The target is a DUF7683 domain-containing protein from Bacteroidota. The site of interest spans several strands and their neighboring loops, where acidic side chains lie among aromatic and aliphatic ones.

Target sequence: MNIVREIVAYQKEGDKFIDSVEIDLSIEKLIEILNVNIEDDPGVYLVYEIDKKQFFKLLELAPELSKINFDEGAIYYECSEIK

The starting binder is an antibody Fv: VH: QVQLVQSGAEVKKPGASVKVSCKASGYNFRHHEISWVRQAPGQGLEWMGVIDYDGDTAYAQKLQGRVTMTTDTSTSTAYMELRSLRSDDTAVYYCARLMRSRRGVWGQGTTVTVSS VL: DIQMTQSPSSLSASVGDRVTITCRASEDIYKFLSWYQQKPGKAPKLLIYAADKLKTGVPSRFSGSGSGTDFTLTISSLQPEDFATYYCQQFYDLVTFGQGTKLEIK

Folding the sequences together gives this model.
């Protein structure tokens, strides 16, 4: 089962896609950074809106996120689970 | 803005096939799956299946063997073909993004009428 | 196959009423549930994602709650434009819709 985890930027108005970056972080790191309630989402499959503090923590672990301009969009963590 | 635009209405006879298109715009087609859902007159929503960006599919068991879903990534278009049509296949057919999405994007619907 | 059962199948209510609609999953789907509103002749419209998160632009009188197998959609003060059919949808294992709840004006 291939799981694709991404940080995605959308326009703040109208929700138009801007860009995305695939990330490869452990579930443990994602739970910590995204403040996941493990009773509700132990595999971190749900969508989470990313604030600036969270974005910079993710950027420290995944430098490829420098492609995304945090201030130009609404930033989300999204997971694509493909069976 | 994210849009799914579907092909026009179809009228078919029993035994024929129909192929409905769904063109996506305003997002990266390679990031997201497309589901197909139908709704017979006066009835609820029935999920038909899904195709992901790699072309991998899963179909509702009721339709297995009669449905084929494909994509053309060069045109950002998904297709659903339903074969061996019966009168109870008369429905509005939707393409939609239903999995893990906060967007809830649906096409406008395509009416398929199957009558003898 | 995950079955989704909505209650009630139909409901009559007046403007200003508080309305609750429930959805039960046949197995644990955690918070992998969406709520949709559909008006005649139109495609469904997303209201709530991830069980309790309001889609941008949806009025705050709508709210969702629940986790696991039991979920609720609440409209805190019913408005004329809220008369529609409502569906829950799981996305934990493929997709299944509830049978729908038709909300009619009293």
């Amino acid at each position: 089962m291939n799981i694709v985890r991404e940080i995605v930027a959308y326009q703040k108005e109208g929700d138009k896609f801007i860009d995305s970056v695939e990330i490869d972080l452990s579930i443990e790191k994602l739970i910590e950074i995204l403040n996941v309630n493990i009773e509700d989402d132990p595999g971190v499959y749900l969508v989470y809106e990313i604030d600036k503090k969270q974005f910079f923590k993710l950027l420290e672990l995944a430098p490829e996120l420098s492609k995304i301009n945090f201030d130009e969009g609404a930033i989300y963590y999204e997971c694509s689970e493909i069976k | 803005q994210v849009q799914l635009v579907q092909s026009g209405a179809e009228v078919k006879k029993p035994g024929a096939s129909v192929k409905v298109s769904c063109k996506a715009s305003g997002y990266n087609f390679r990031h997201h799956e497309i589901s197909w859902v139908r709704q017979a007159p006066g009835q609820g929503l029935e999920w038909m299946g899904v195709i992901d960006y790699d072309g991998d599919t899963a179909y509702a068991q009721k339709l297995q063997g009669r449905v084929t879903m494909t994509t053309d990534t060069s045109t950002s278009t998904a297709y659903m073909e339903l074969r061996s049509l019966r009168s109870d296949d008369t429905a509005v057919y939707y393409c939609a993004r239903l999995m893990r999405s906060r967007r809830g994007v649906w096409g406008q619907g395509t009416t398929v009428t199957v009558s003898s | 196959d995950i079955q989704m059962t909505q209650s009630p199948s139909s409901l009559s209510a007046s403007v200003g009423d508080r309305v609750t609609i429930t959805c039960r999953a046949s197995e644990d789907i955690y918070k992998f549930l969406s709520w949709y509103q559909q008006k005649p002749g139109k495609a469904p419209k997303l209201l709530i994602y991830a069980a309790d998160k309001l889609k941008t632009g949806v009025p705050s009188r709508f709210s969702g709650s629940g986790s696991g197998t039991d979920f609720t959609l609440t409209i805190s003060s019913l408005q004329p434009e809220d008369f529609a059919t409502y569906y829950c949808q799981q996305f934990y294992d493929l997709v299944t819709f509830g049978q729908g709840t038709k909300l009619e004006i009293k």

Binder residues carry the prefix H: or L: for the heavy or light chain, target residues have no prefix, and numbering is sequential along each chain. All structures and outcomes here are computed predictions, untested by experiment.

The starting design serves as the current lead. The first candidate changes Y to F at position H:53, which grazes V4, and F to Y at position L:91, which rests on L46. Predicted binding is greatly reduced, and no reliable pose emerges. A hydroxyl may be unwelcome against nonpolar L46, though either edit could be responsible.

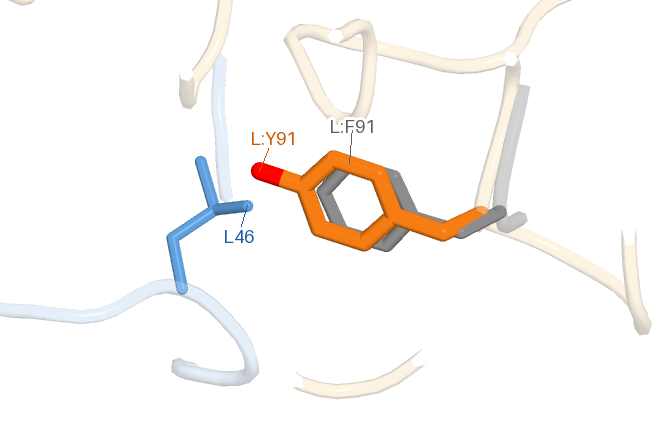
F to Y at position L:91 is overlaid on the earlier pose beside L46, with the old side chain gray, the new one orange and the target blue. Each close-up shows one of several predicted models, with close polar atoms joined by dashes; the text goes by what most predictions agree on, which may be fewer bonds.

Next come Y to F at position L:30, which lies against D40 and P42, and Y to E at position L:49, which covers V47. The pair is predicted to be harmful. The new contacts are uncertain, but glutamate plausibly makes a poor partner for valine on an already acidic surface.

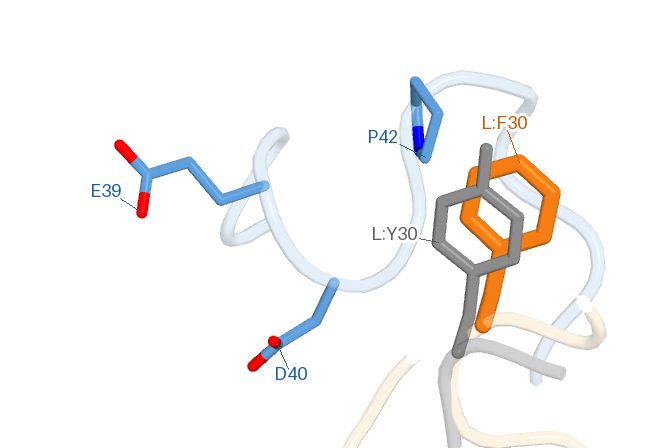
Y to F at position L:30 is shown with E39, D40 and P42.

Another candidate changes Y to F at position H:27 and N to S at position H:28. The tyrosine packs against F17, which the asparagine only brushes. These edits are expected to hurt. Both are conservative, and without a dependable pose the contacts offer no explanation.

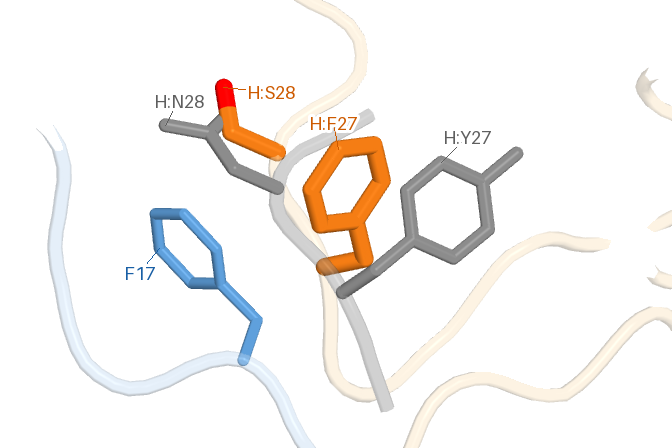
Y to F at position H:27 and N to S at position H:28 appear beside F17.

The same contact with F17 is tested by Y to L at position H:27, together with D to F at position H:56, which just reaches I82. This candidate is predicted to bind more tightly and becomes the current lead. H:L27 makes no lasting contact, but H:F56 packs against K83 and H:N28 gains a hydrogen bond to S20. Trading a negative charge for a packing surface may suit this acidic target.

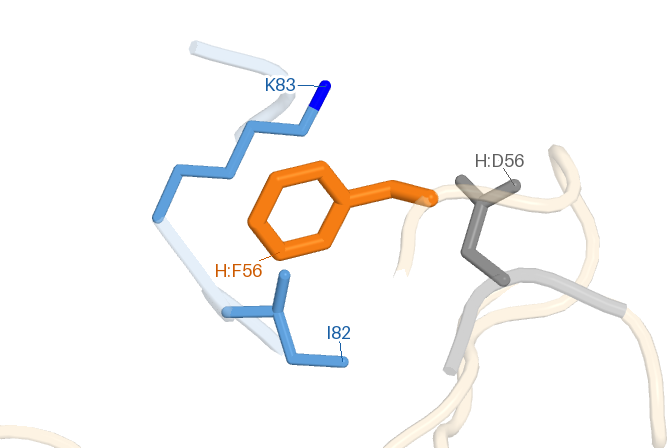
D to F at position H:56 is shown with I82 and K83.

On that background come H to R at position H:31 and R to S at position H:103. The histidine touches V4 and hydrogen bonds through its backbone to S80; the arginine lies against Y10 and D15 and bonds to the D15 backbone. The edits are predicted to impair binding. No convincing pose results, but serine may be too small to cover Y10, or arginine too bulky beside V4.

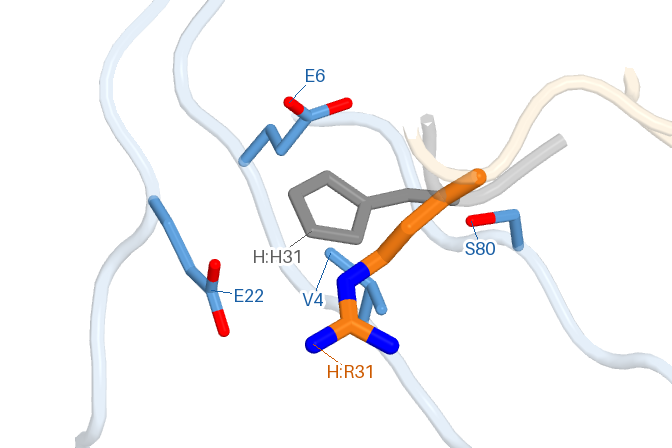
H to R at position H:31 is shown among V4, E6, E22 and S80.

The next candidate pairs R to H at position H:103, beside Y10 and D15, with F to N at position L:32, whose ring sits on Y45 and L46. Predicted binding is reduced, and the binder cannot be placed with confidence. A small polar amide probably replaces that ring poorly.

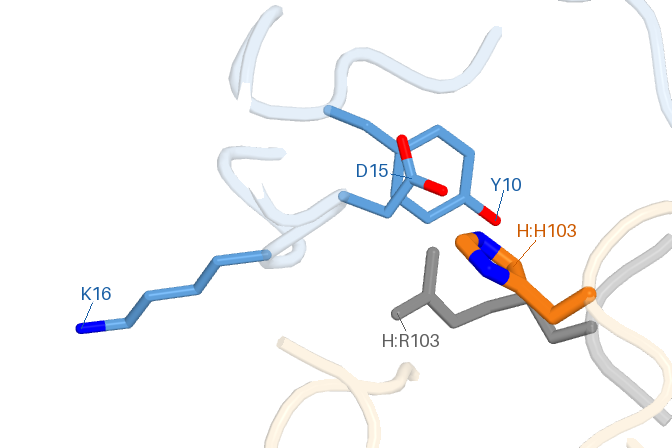
R to H at position H:103 appears with Y10, D15 and K16.

Those same contacts are probed by R to Y at position H:103 and F to G at position L:32. This combination is predicted to be very harmful, again with no trustworthy pose. Glycine removes the side chain over Y45 and L46 altogether, which could explain the larger loss, although the heavy-chain edit also differs.

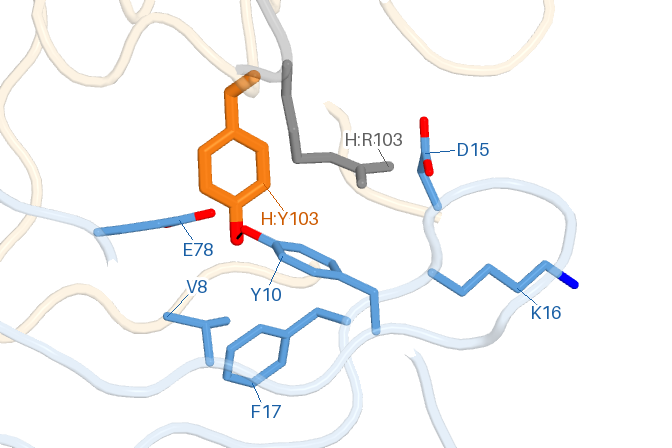
R to Y at position H:103 is shown with residues including Y10, D15 and F17.

Another pairing is R to Y at position H:100, which touches C79 and hydrogen bonds to the E81 backbone, and F to H at position L:91, over L46. The candidate is predicted to bind far more weakly. Its pose is unresolved, but it may sacrifice both a backbone anchor and nonpolar packing.

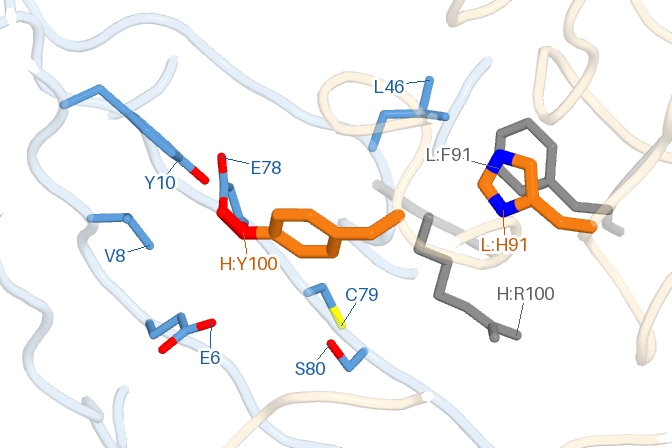
R to Y at position H:100 and F to H at position L:91 appear with residues including L46, E78, C79 and S80.

Next are H to R at position H:32, which hydrogen bonds to S80, and Y to T at position L:30, which leans on D40. They are predicted to improve binding, and both join the current lead. H:R32 forms salt bridges with E6 and E78, while L:T30 stays against D40 and bonds to its backbone. These gains apparently outweigh the loss of H:R103 packing on D15 and of the salt bridge from L:K31 to D40. Arginine is longer than histidine and more reliably charged, which suits a pair of carboxylates.

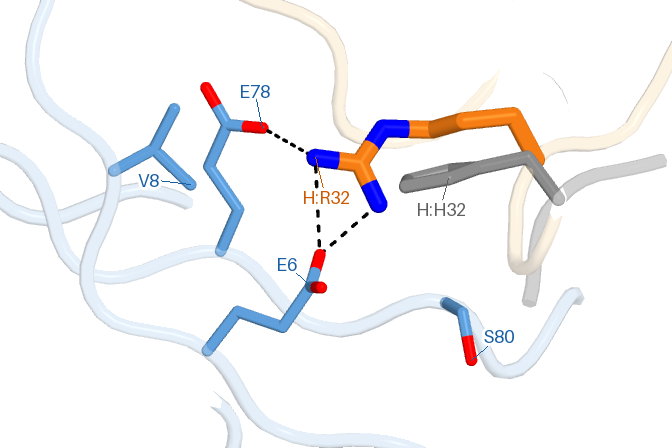
H to R at position H:32 is shown with E6, V8, E78 and S80.

The following candidate changes S to T at position H:101, which skims V47, and R to L at position H:103, now resting only on Y10. The edits are expected to help, and both are carried forward. H:T101 still hardly meets V47, whereas H:L103 packs against Y10 and D15. Elsewhere, H:G26 gains a backbone hydrogen bond with F17, H:H31 bonds to E6 and H:R32 settles against E78, although L:K55 loses a salt bridge to D15. Position H:103 thus seems to need a good fit more than a charge.

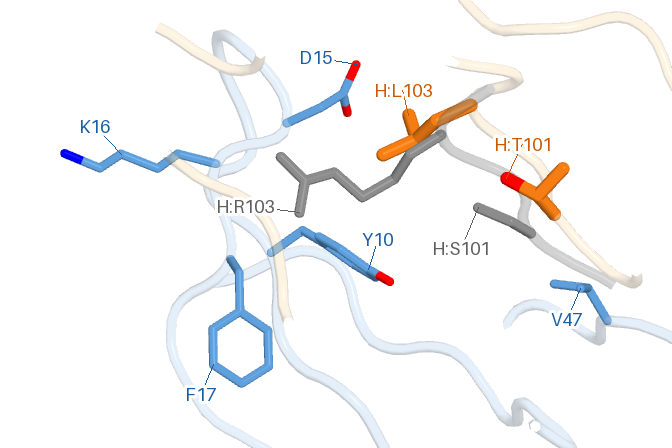
R to L at position H:103 and S to T at position H:101 appear with Y10, D15, K16, F17 and V47.

Then come D to E at position H:52, which contacts I82, and F to Y at position L:32, on Y45 and L46. Predicted binding is reduced. L:Y32 keeps its packing and adds a hydrogen bond to D41, but H:E52 sits close to the like charge of E81. H:E33 and H:F56 also lose contact with I82, though H:D54 picks it up. Repulsion from the longer acid is a plausible cause.

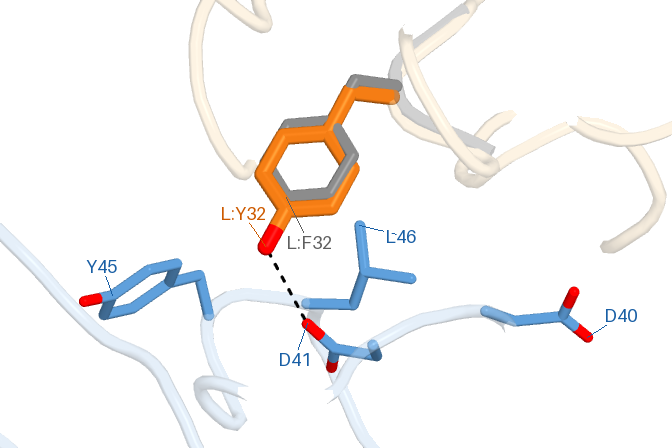
F to Y at position L:32 is shown with D40, D41, Y45 and L46.

F to Y at position L:32 is tried again with H to D at position H:31, where histidine packs against V4 and hydrogen bonds to E6 and E22. This pair is predicted to impair binding severely. The tyrosine behaves as before, while H:D31 bonds through its backbone to S80 but brings negative charge near E6. Replacing a hydrogen-bond partner with a repelling group likely explains the steeper drop. The tyrosine's own effect remains unknown.

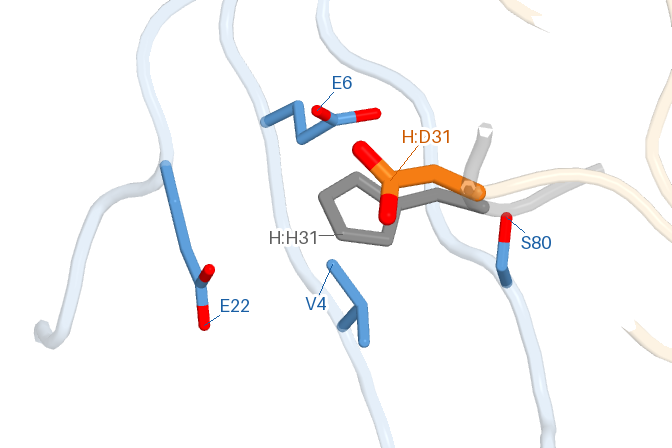
H to D at position H:31 appears among V4, E6, E22 and S80.

Another candidate changes G to R at position H:26, whose backbone pairs with that of F17, and R to L at position H:102, which lies on Y10 and Y76 and forms a salt bridge with D15. It is predicted to bind more weakly. H:R26 has no stable contact, and H:L102 keeps the aromatic packing and adds a backbone bond to E78. The new contacts, including hydrogen bonds from H:T101, seemingly cannot repay the lost links to F17 and D15.

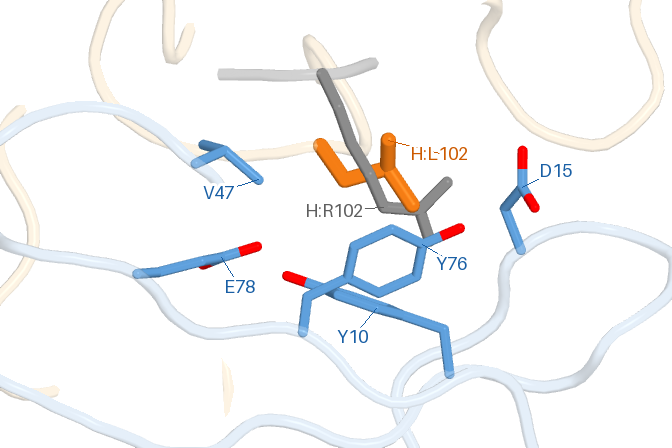
R to L at position H:102 is shown with Y10, D15, V47, Y76 and E78.

R to Y at position H:100, which now touches Y45, C79 and E81, is combined with R to D at position H:102, the partner of D15. The edits are expected to hurt greatly, and no credible pose is found. Removing two positive charges and adding a negative one probably clashes with the acidic site.

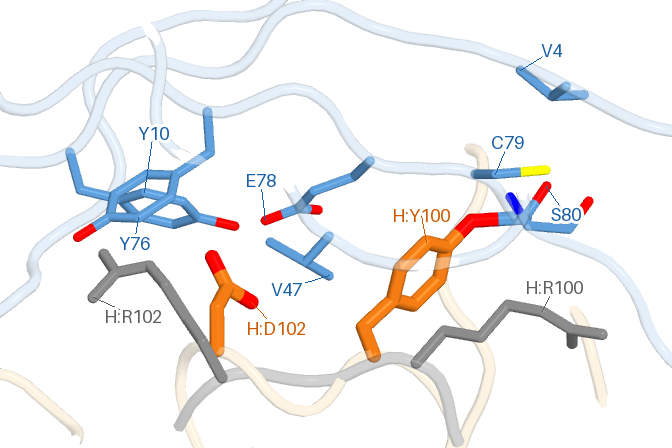
R to Y at position H:100 and R to D at position H:102 appear with residues including Y10, Y76, E78 and C79.

A further candidate changes R to F at position H:32, which bridges E6 and E78, and R to Q at position H:102, beside Y10, Y76 and D15. Predicted binding is sharply reduced. H:F32 finds no steady partner, while H:Q102 packs against V47 and Y76 and hydrogen bonds to E78. Losing the salt bridges of both arginines is the likely reason.

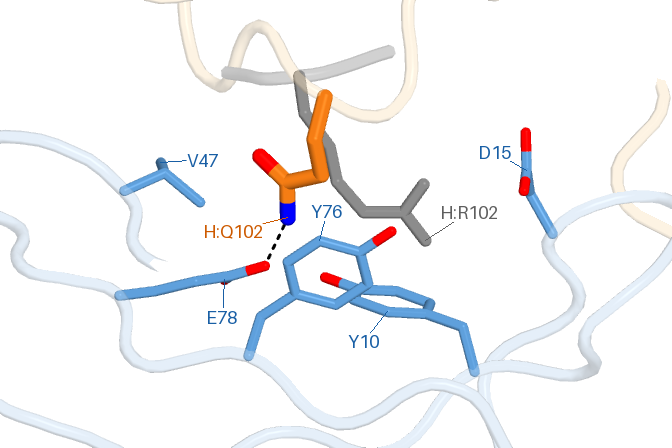
R to Q at position H:102 is shown with Y10, D15, V47, Y76 and E78.

The best design overall carries H:L27, H:R32, H:F56, H:T101, H:L103 and L:T30. It is predicted to bind much more tightly than the start, with moderate confidence in the modelled interface.

Its sequence is: VH: QVQLVQSGAEVKKPGASVKVSCKASGLNFRHREISWVRQAPGQGLEWMGVIDYDGFTAYAQKLQGRVTMTTDTSTSTAYMELRSLRSDDTAVYYCARLMRTRLGVWGQGTTVTVSS VL: DIQMTQSPSSLSASVGDRVTITCRASEDITKFLSWYQQKPGKAPKLLIYAADKLKTGVPSRFSGSGSGTDFTLTISSLQPEDFATYYCQQFYDLVTFGQGTKLEIK

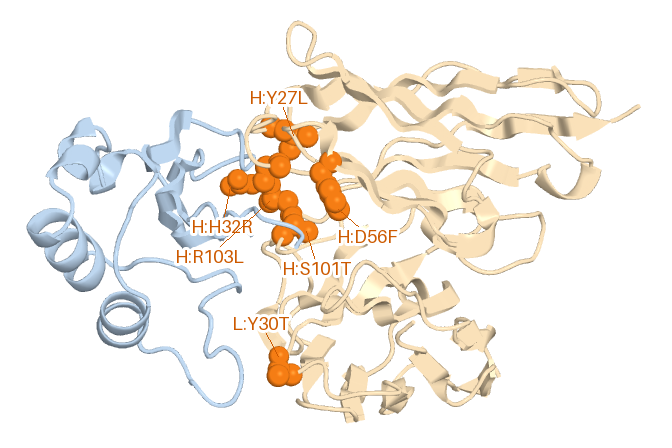
The final complex shows the target in pale blue, the binder in pale orange and the side chains that differ from the start as orange spheres.

Against this target, the predictions favor positive charges and hydrogen-bond donors placed at specific acids: arginine at H:32 for E6 and E78, arginine at H:102 for D15, histidine at H:31 for E6 and E22, and arginine at H:100 for the E81 backbone. Around D40 they favor threonine at L:30 and lysine at L:31, whose salt bridge is present in the final model. Nonpolar patches suit leucine at H:103 on Y10, phenylalanine at H:56 on I82, and aromatic rings at L:32, L:49 and L:91 over Y45 to V47, while glycine at H:26 allows backbone pairing with F17.

Because the edits all come in pairs, each single-position preference is an inference. Taken together, the predictions disfavor new acidic groups near the target's carboxylates, small or polar replacements for those three light-chain rings, and removal of the arginines at H:32, H:100 and H:102.